Target, a polyprenyl synthetase from Eubacteriales: MEDELNNLVNDAGIPSVSKLYGYFFQNSGKHLRPALVFLSAGAVKKQQTNEENHLIQLGFALELLHSASLVHDDIIDEDMTRRGQKTLNNMFGNKIAVLAGDTLFSHAYSITSNLFPREYSQVVADLSFKMCVAEIEQAKGNINREKYFNIIEGKTALFTSVCCKLGAILAGGTKSEIKSLESFGLNFGMAYQIKDDFVDGDPNALKYVTMDDARAFSSKAKKAIAGLDDSVYKQNLCELMDYMMNV

Starting nanobody: QVQLVESGGGLVQAGGSLRLSCAASGFSSLLLTMAWFRRAPGKEREFVAAIIAIIGKTYYADSVKGRFTISRDHAKNTVSLQMNSLRPEDTAVYYCAAVFFGLFGPPPEGQYDYWGQGTRVTVSA

The predicted pose of the binder on its target:
Amino acid sequence: MEDELNNLVNDAGIPSVSKLYGYFFQNSGKHLRPALVFLSAGAVKKQQTNEENHLIQLGFALELLHSASLVHDDIIDEDMTRRGQKTLNNMFGNKIAVLAGDTLFSHAYSITSNLFPREYSQVVADLSFKMCVAEIEQAKGNINREKYFNIIEGKTALFTSVCCKLGAILAGGTKSEIKSLESFGLNFGMAYQIKDDFVDGDPNALKYVTMDDARAFSSKAKKAIAGLDDSVYKQNLCELMDYMMNV
Amino acid sequence: QVQLVESGGGLVQAGGSLRLSCAASGFSSLLLTMAWFRRAPGKEREFVAAIIAIIGKTYYADSVKGRFTISRDHAKNTVSLQMNSLRPEDTAVYYCAAVFFGLFGPPPEGQYDYWGQGTRVTVSA
Repeated sequence: MEDELNNLVNDAGIPSVSKLYGYFFQNSGKHLRPALVFLSAGAVKKQQTNEENHLIQLGFALELLHSASLVHDDIIDEDMTRRGQKTLNNMFGNKIAVLAGDTLFSHAYSITSNLFPREYSQVVADLSFKMCVAEIEQAKGNINREKYFNIIEGKTALFTSVCCKLGAILAGGTKSEIKSLESFGLNFGMAYQIKDDFVDGDPNALKYVTMDDARAFSSKAKKAIAGLDDSVYKQNLCELMDYMMNV
Repeated sequence: QVQLVESGGGLVQAGGSLRLSCAASGFSSLLLTMAWFRRAPGKEREFVAAIIAIIGKTYYADSVKGRFTISRDHAKNTVSLQMNSLRPEDTAVYYCAAVFFGLFGPPPEGQYDYWGQGTRVTVSA
């Protein structure tokens, strides 16, 4: 029952786009990036925020951006299935899949530039640029340990860092709170991506990293927010880190 | 890791009320989408209600809307289902289920990773 997601998709207002969105989102993922936004905002407020619609729109925009990267990655990697269904490139061909990914990116920018202060779209644009650079560097090959870390930082960790950062900003966090949550998100993404690559048997991960590297980043993530006032949201950021390390 | 334990089932007359509880351990209920499903004798398991705790949203099957209320108690790390105006057709085994997030609506039944053992509710005519 994805009624909330369907409402957000239909607000795009274009029937042909709604069909592509409906197909892609019929098997939604776990929504980790929106969760980081919500938990980081909560860690600042120590309670559920009153600006629930803006928080949901920010989470949705970041989920759109993430989804665009998945659609394009499936083309690049020639992946034929995702979450138990045919990828957009398998179902509709590369031409439509490229345009669908572009649409997802463009929709994320439309939300962040129209509904939020300019800083939000600037951060998202910088993130998108760095993600693309990391993907290009990965595609070029010639990986070593240092390049591996730089690639996963750009590909994954900067994204989770931005989720925590923007959630904290939206909640009215102090400079110190925002910096702590930004650092949490960065280290969280490093730990998560290293663990995922290693468990999946990624040849570069198996060659250049160990689970001790992932655990070190997990510890740094928790330390980054240790100075925040106690709250259920701070506790759950740490629990989320542990959860991701064990899946 | 996550364990779900239901309680509160029993026998009740039509028109009566029962309160089911689902205690979660190993993970905070704030991070979970938690749902109640039920299976009547001879029927397939069906969705009853869900709560997405992090955003405070609740969802109900049409057959229980207005009669059942799902709620969360953070202090006890529990989710409860208050069942009012019970009918004989509400007789079923009620299962608590959970999945990590599901932030834009409760996922289909097959996507819930954690399940309780179930608690039986019998509504006599």

The site is mostly helical, with a hydrophobic surface formed by target Pro34, Ala35, Phe38 and Leu39, a neighbouring stretch from Val232 to Tyr243, and the acidic N-terminus. Numbering is sequential along each chain, not by an antibody scheme. All structures are modelled, and every binding outcome comes from a computed assessment of the interface, not a measurement.

Trial 1 makes Leu31Ser in CDR1, where the leucine rests against target Leu39, Asn236 and Leu240. It scores about level with the start, which remains the working design. Serine gives up Leu240 but hydrogen-bonds to Asn236, so polar contact may compensate for the lost packing.

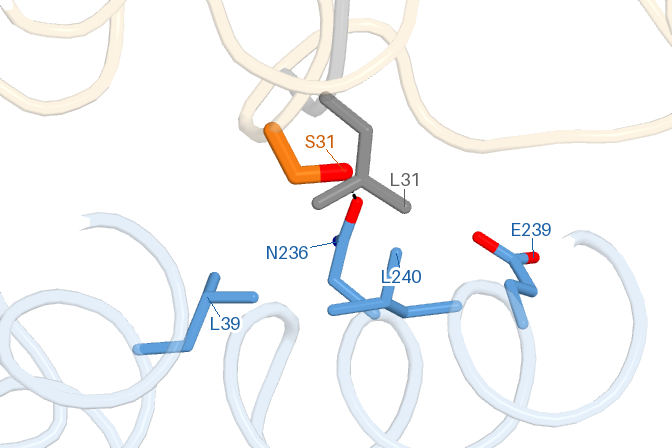
Leu31Ser with target Leu39, Asn236 and Leu240, showing the old side chain in gray, the new in orange and target residues in blue. Here and below, any dashes link polar atoms that lie close in one sampled model; only those that persist from model to model count as bonds in the text.

Trial 2 is Pro108Leu in CDR3, at a proline that only grazes target Met1. Predicted affinity is essentially unchanged, and proline stays. Leucine merely brushes target Gln26, which suggests that neither side chain is buried enough to matter much.

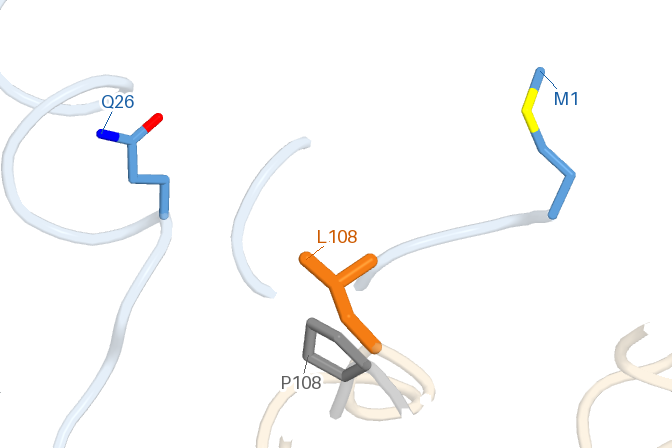
Pro108Leu with target Met1 and Gln26.

Trial 3, Ile55Ser, replaces a CDR2 side chain lying against target Phe38. The variant ranks alongside the working design and is not kept. Serine loses that packing and only skims target Gln48 and Glu52, so the isoleucine contact appears dispensable.

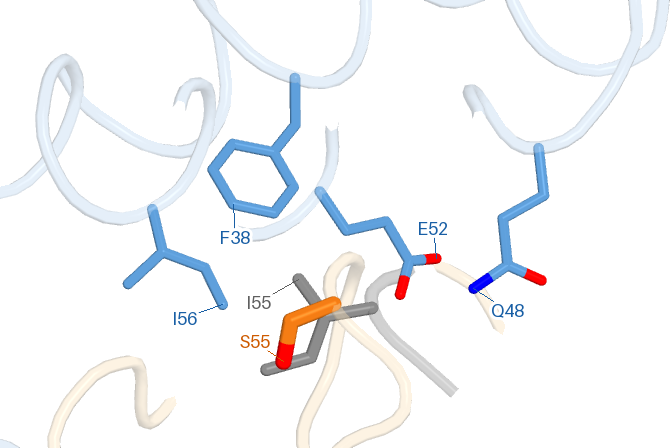
Ile55Ser with target Phe38, Gln48 and Glu52.

Trial 4 makes Gln111His in CDR3, where glutamine has faint contact with target Ser28 and Lys30. The replacement is expected to enhance affinity and joins the working design. Histidine hydrogen-bonds to target Asn27, while binder Phe101 gains contact with target His31. The ring may present a polar group more favorably than the flexible amide does.

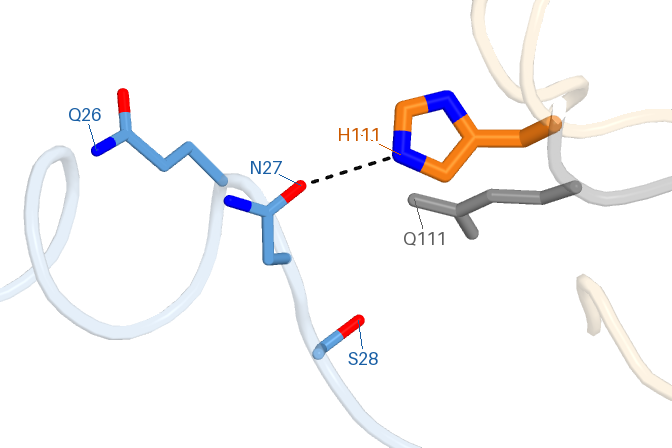
Gln111His with target Gln26, Asn27 and Ser28.

Trial 5 is Leu31Phe, at a leucine now touching target Leu39 and Leu240. It scores below the working design and is dropped. The ring reaches Leu39 and Asn236, but binder Ser28 and Leu30 lose their hold on Asn236, and binder Phe27 leaves target Tyr243. Since serine is tolerated here, the likely problem is bulk that displaces CDR1.

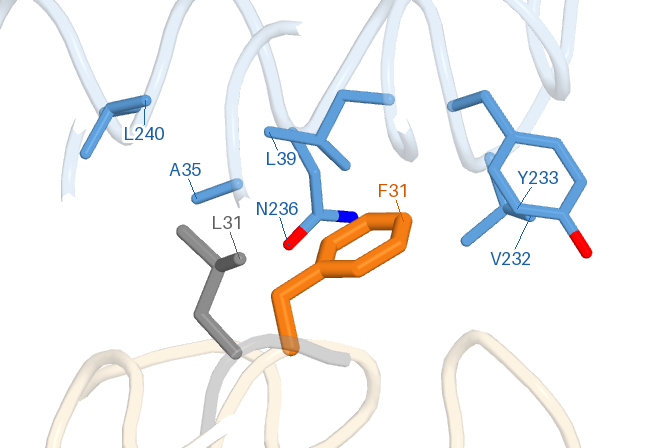
Leu31Phe with target Leu39, Asn236 and Leu240.

Trial 6, Pro106Val, changes a CDR3 proline that sits against target Met1. The variant scores far above the working design and takes its place. Valine has no persistent target contact in this model. Binder Ile54 gains target Ala35, while the His111 hydrogen bond and some CDR1 packing disappear. These contacts do not explain the gain, though removing proline's backbone constraint may let the loop settle differently.

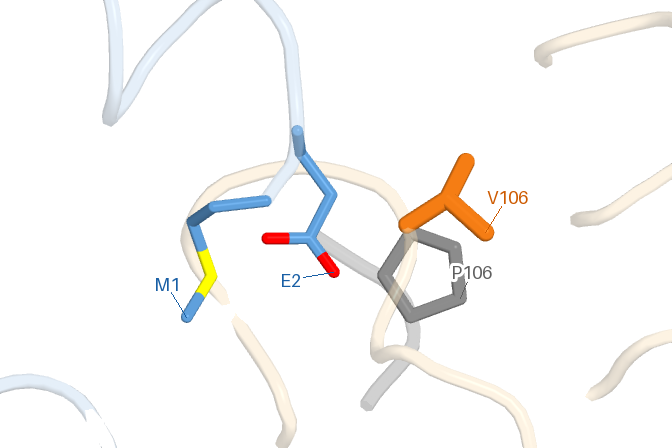
Pro106Val with target Met1 and Glu2.

Trial 7 makes Phe101Pro in CDR3, where the ring lies among target Lys30, His31, Leu32, Ala35 and Leu240. This is expected to reduce affinity sharply, so phenylalanine stays. Proline keeps only glancing contact with Lys30, His31 and Ala35. It probably cannot fill the space between the two target segments, and may also distort the loop.

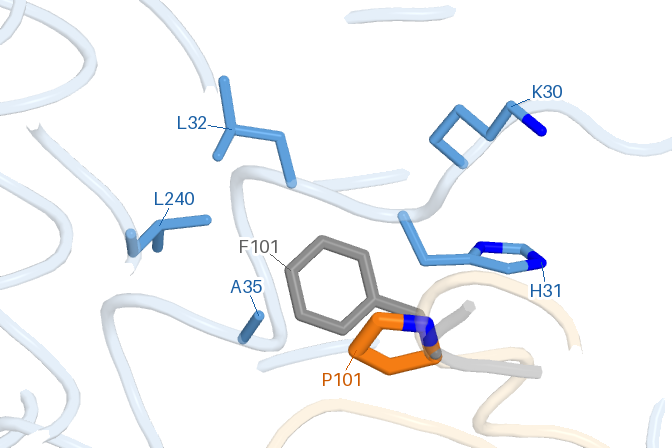
Phe101Pro with target Lys30, His31, Leu32, Ala35 and Leu240.

Trial 8 is Ile54Leu in CDR2, at a residue nestled against target Ala35, Phe38, Leu39 and Tyr233. It scores below the working design and is set aside. Leucine loses Tyr233 while retaining the others. The isomers are equal in size, so isoleucine's branching near the backbone seems to fit this surface better.

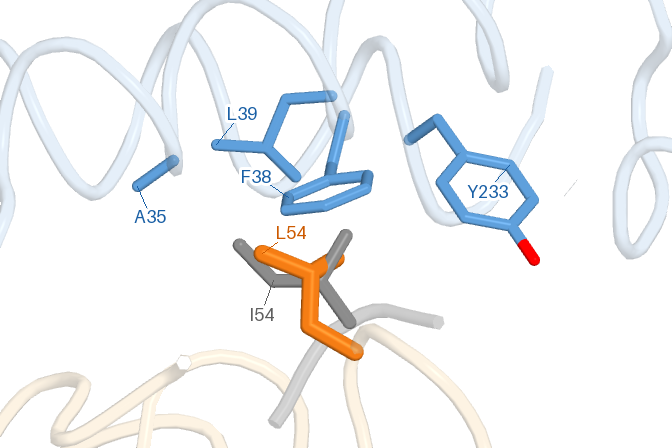
Ile54Leu with target Ala35, Phe38, Leu39 and Tyr233.

Trial 9 makes Ile55Phe, where isoleucine now meets target Phe38, Glu52 and Leu55. Predicted affinity falls, and the working design stands. The ring keeps those partners and adds target Gln48 and Ile56, with a backbone hydrogen bond to Gln48, but binder Phe104 loses target Glu63. Given the earlier tolerance of serine, extra bulk may disturb neighbouring packing, although the contacts give no clear explanation.

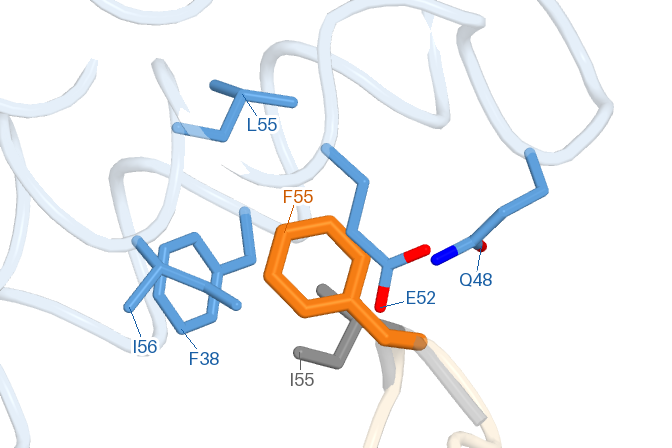
Ile55Phe with target Phe38, Gln48, Glu52, Leu55 and Ile56.

Trial 10, Leu103Arg, alters a CDR3 leucine that covers target His31, Pro34, Ala35 and Phe38 and has a backbone hydrogen bond to His31. It scores far below the working design and is discarded. Arginine still touches His31, forms a salt bridge with target Asp3 and hydrogen-bonds to target Ser28. These polar links apparently cannot repay the loss of the hydrophobic patch.

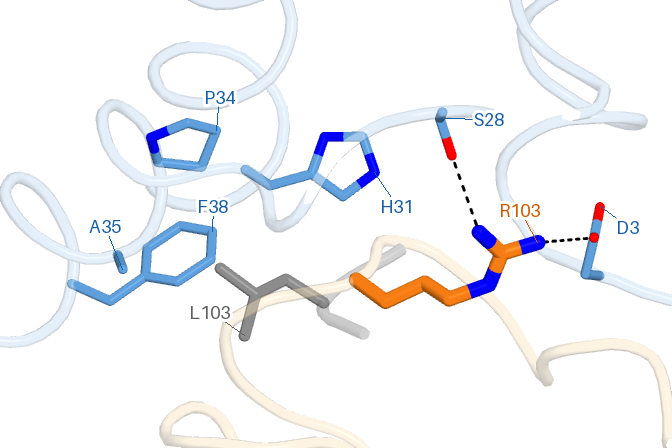
Leu103Arg with target Asp3, Ser28, His31, Pro34, Ala35 and Phe38.

Trial 11 is Ile54Gly, removing the side chain that contacts target Ala35, Phe38, Leu39 and Tyr233. A large reduction in affinity is expected, and isoleucine is retained. Glycine scarcely reaches Phe38 and Tyr233, and binder Leu103 loses its packing against target His31. Together with the leucine result, this suggests that the position needs both hydrophobic volume and a particular shape.

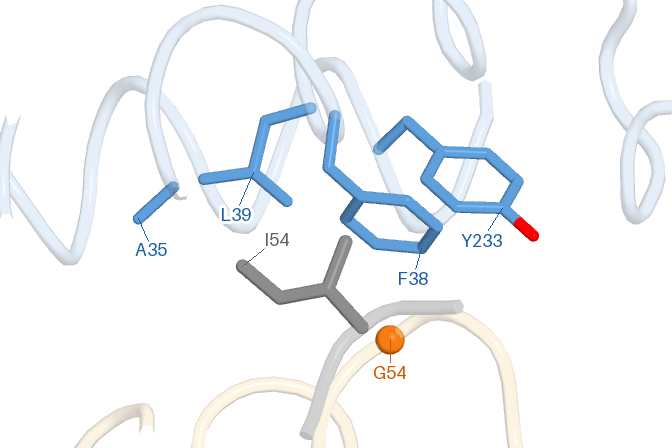
Ile54Gly with target Ala35, Phe38, Leu39 and Tyr233.

Trial 12 makes Phe104Met in CDR3, where the ring is surrounded by target His31, Pro34, Ile56, Gly59, Phe60 and Glu63. The variant scores below the working design and is not carried forward. Methionine holds only His31, Pro34 and Phe60, probably because a slim, flexible chain fills this pocket less completely than a flat ring.

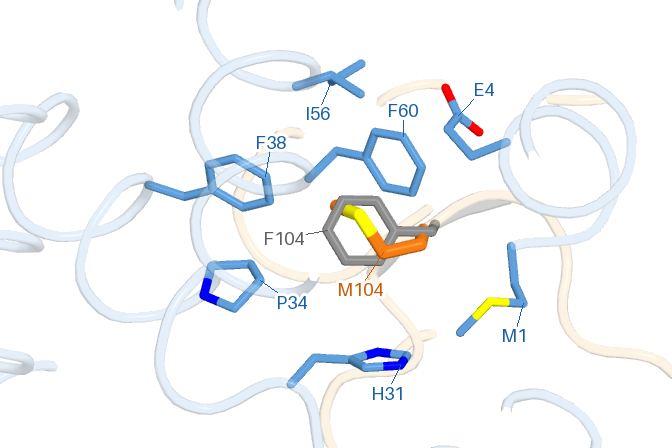
Phe104Met with target His31, Pro34, Ile56 and Phe60.

Trial 13 is Lys57Arg in CDR2, where lysine forms a salt bridge with target Glu4 and touches Glu52. The prediction hardly moves, so lysine stays. Arginine pairs with both glutamates, but the cost of shedding water from the charges may offset the added attraction.

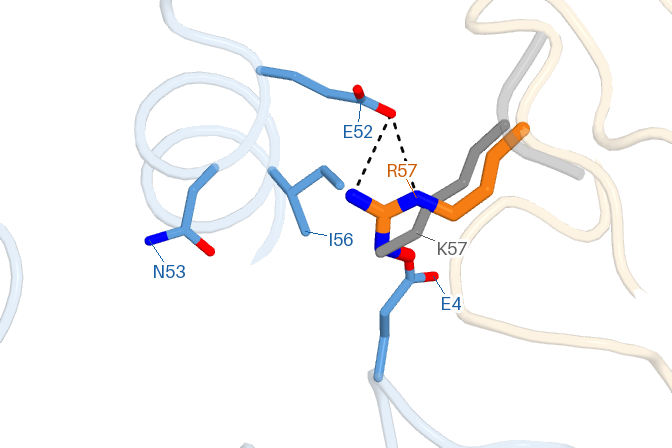
Lys57Arg with target Glu4 and Glu52.

Trial 14, Tyr59Asn, replaces a CDR2 tyrosine that hydrogen-bonds to target Glu4. Affinity is expected to stay about the same, and the replacement is not adopted. The shorter asparagine finds no lasting partner on the target, implying that the original bond contributes little.

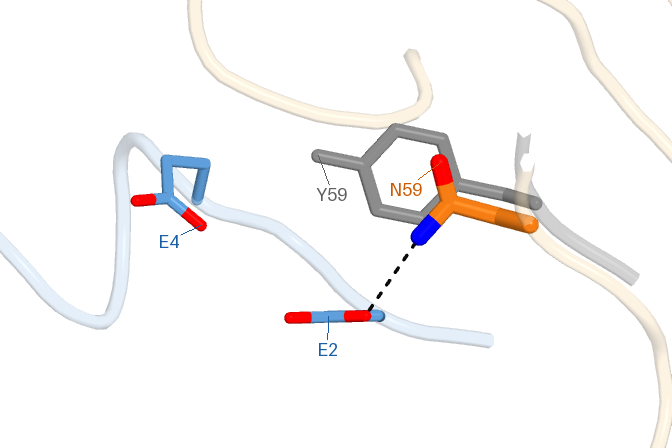
Tyr59Asn with target Glu2 and Glu4.

Trial 15 makes Phe100Leu in CDR3, where the ring leans on target Lys30 and Tyr243. It scores above the working design and is carried forward. Leucine keeps Tyr243 and releases Lys30, while binder Pro108 gains packing against target Met1. A smaller hydrophobic residue may allow the loop to seat more comfortably.

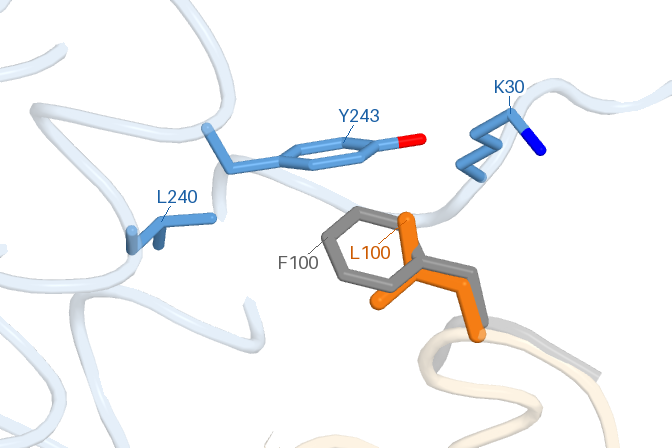
Phe100Leu with target Lys30, Leu240 and Tyr243.

Trial 16 is Ser28Arg in CDR1, where the binder's serine hydrogen-bonds to target Asn236. The replacement is expected to reduce affinity and is left out. Arginine only grazes target Asn236 and Glu239, and the backbone hydrogen bond between binder Phe104 and target Leu5 is also lost. The long side chain seems unable to reproduce serine's close polar fit.

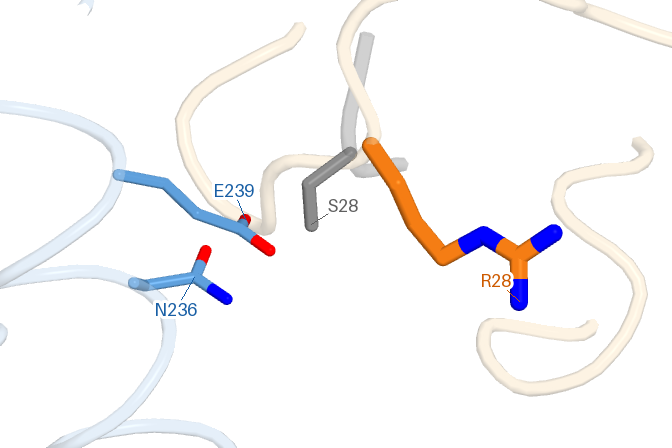
Ser28Arg with target Asn236 and Glu239.

The best design overall carries Phe100Leu + Pro106Val + Gln111His: QVQLVESGGGLVQAGGSLRLSCAASGFSSLLLTMAWFRRAPGKEREFVAAIIAIIGKTYYADSVKGRFTISRDHAKNTVSLQMNSLRPEDTAVYYCAAVLFGLFGVPPEGHYDYWGQGTRVTVSA

It scores far above the start, and its interface is predicted with confidence. In this model, binder Val106 makes a backbone-to-backbone hydrogen bond with target Glu2.

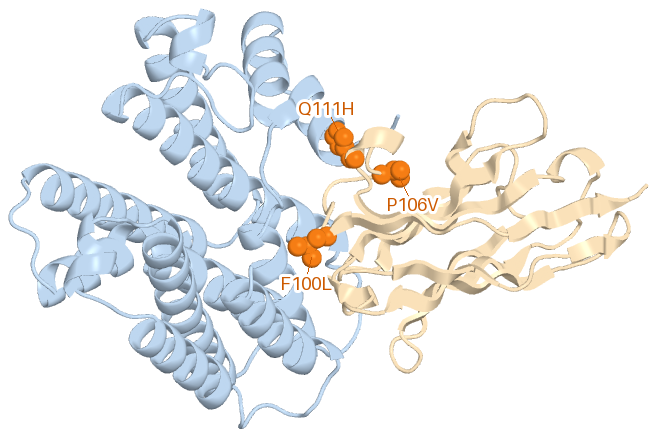
The final complex, with the target in pale blue, the binder in pale orange and the side chains that differ from the start as orange spheres.

Against this target, the predictions favor closely fitted hydrophobic side chains over target His31 to Leu39 and the adjoining helices. On the binder, that means a β-branched Ile54, an aliphatic Leu103, and aromatic rings at Phe101 and Phe104, supported by a small polar Ser28 facing target Asn236. Elsewhere in CDR3 they prefer Leu100, His111 and especially Val106, whose benefit may lie in loop conformation.

Binder positions 31 and 55 each tolerate serine but disfavor phenylalanine, while adding a salt bridge at 57 or removing a hydrogen bond at 59 makes little predicted difference. The changes to avoid are shrinking or reshaping the hydrophobic anchors, crowding their neighbours with large rings, and placing arginine at binder positions 28 or 103.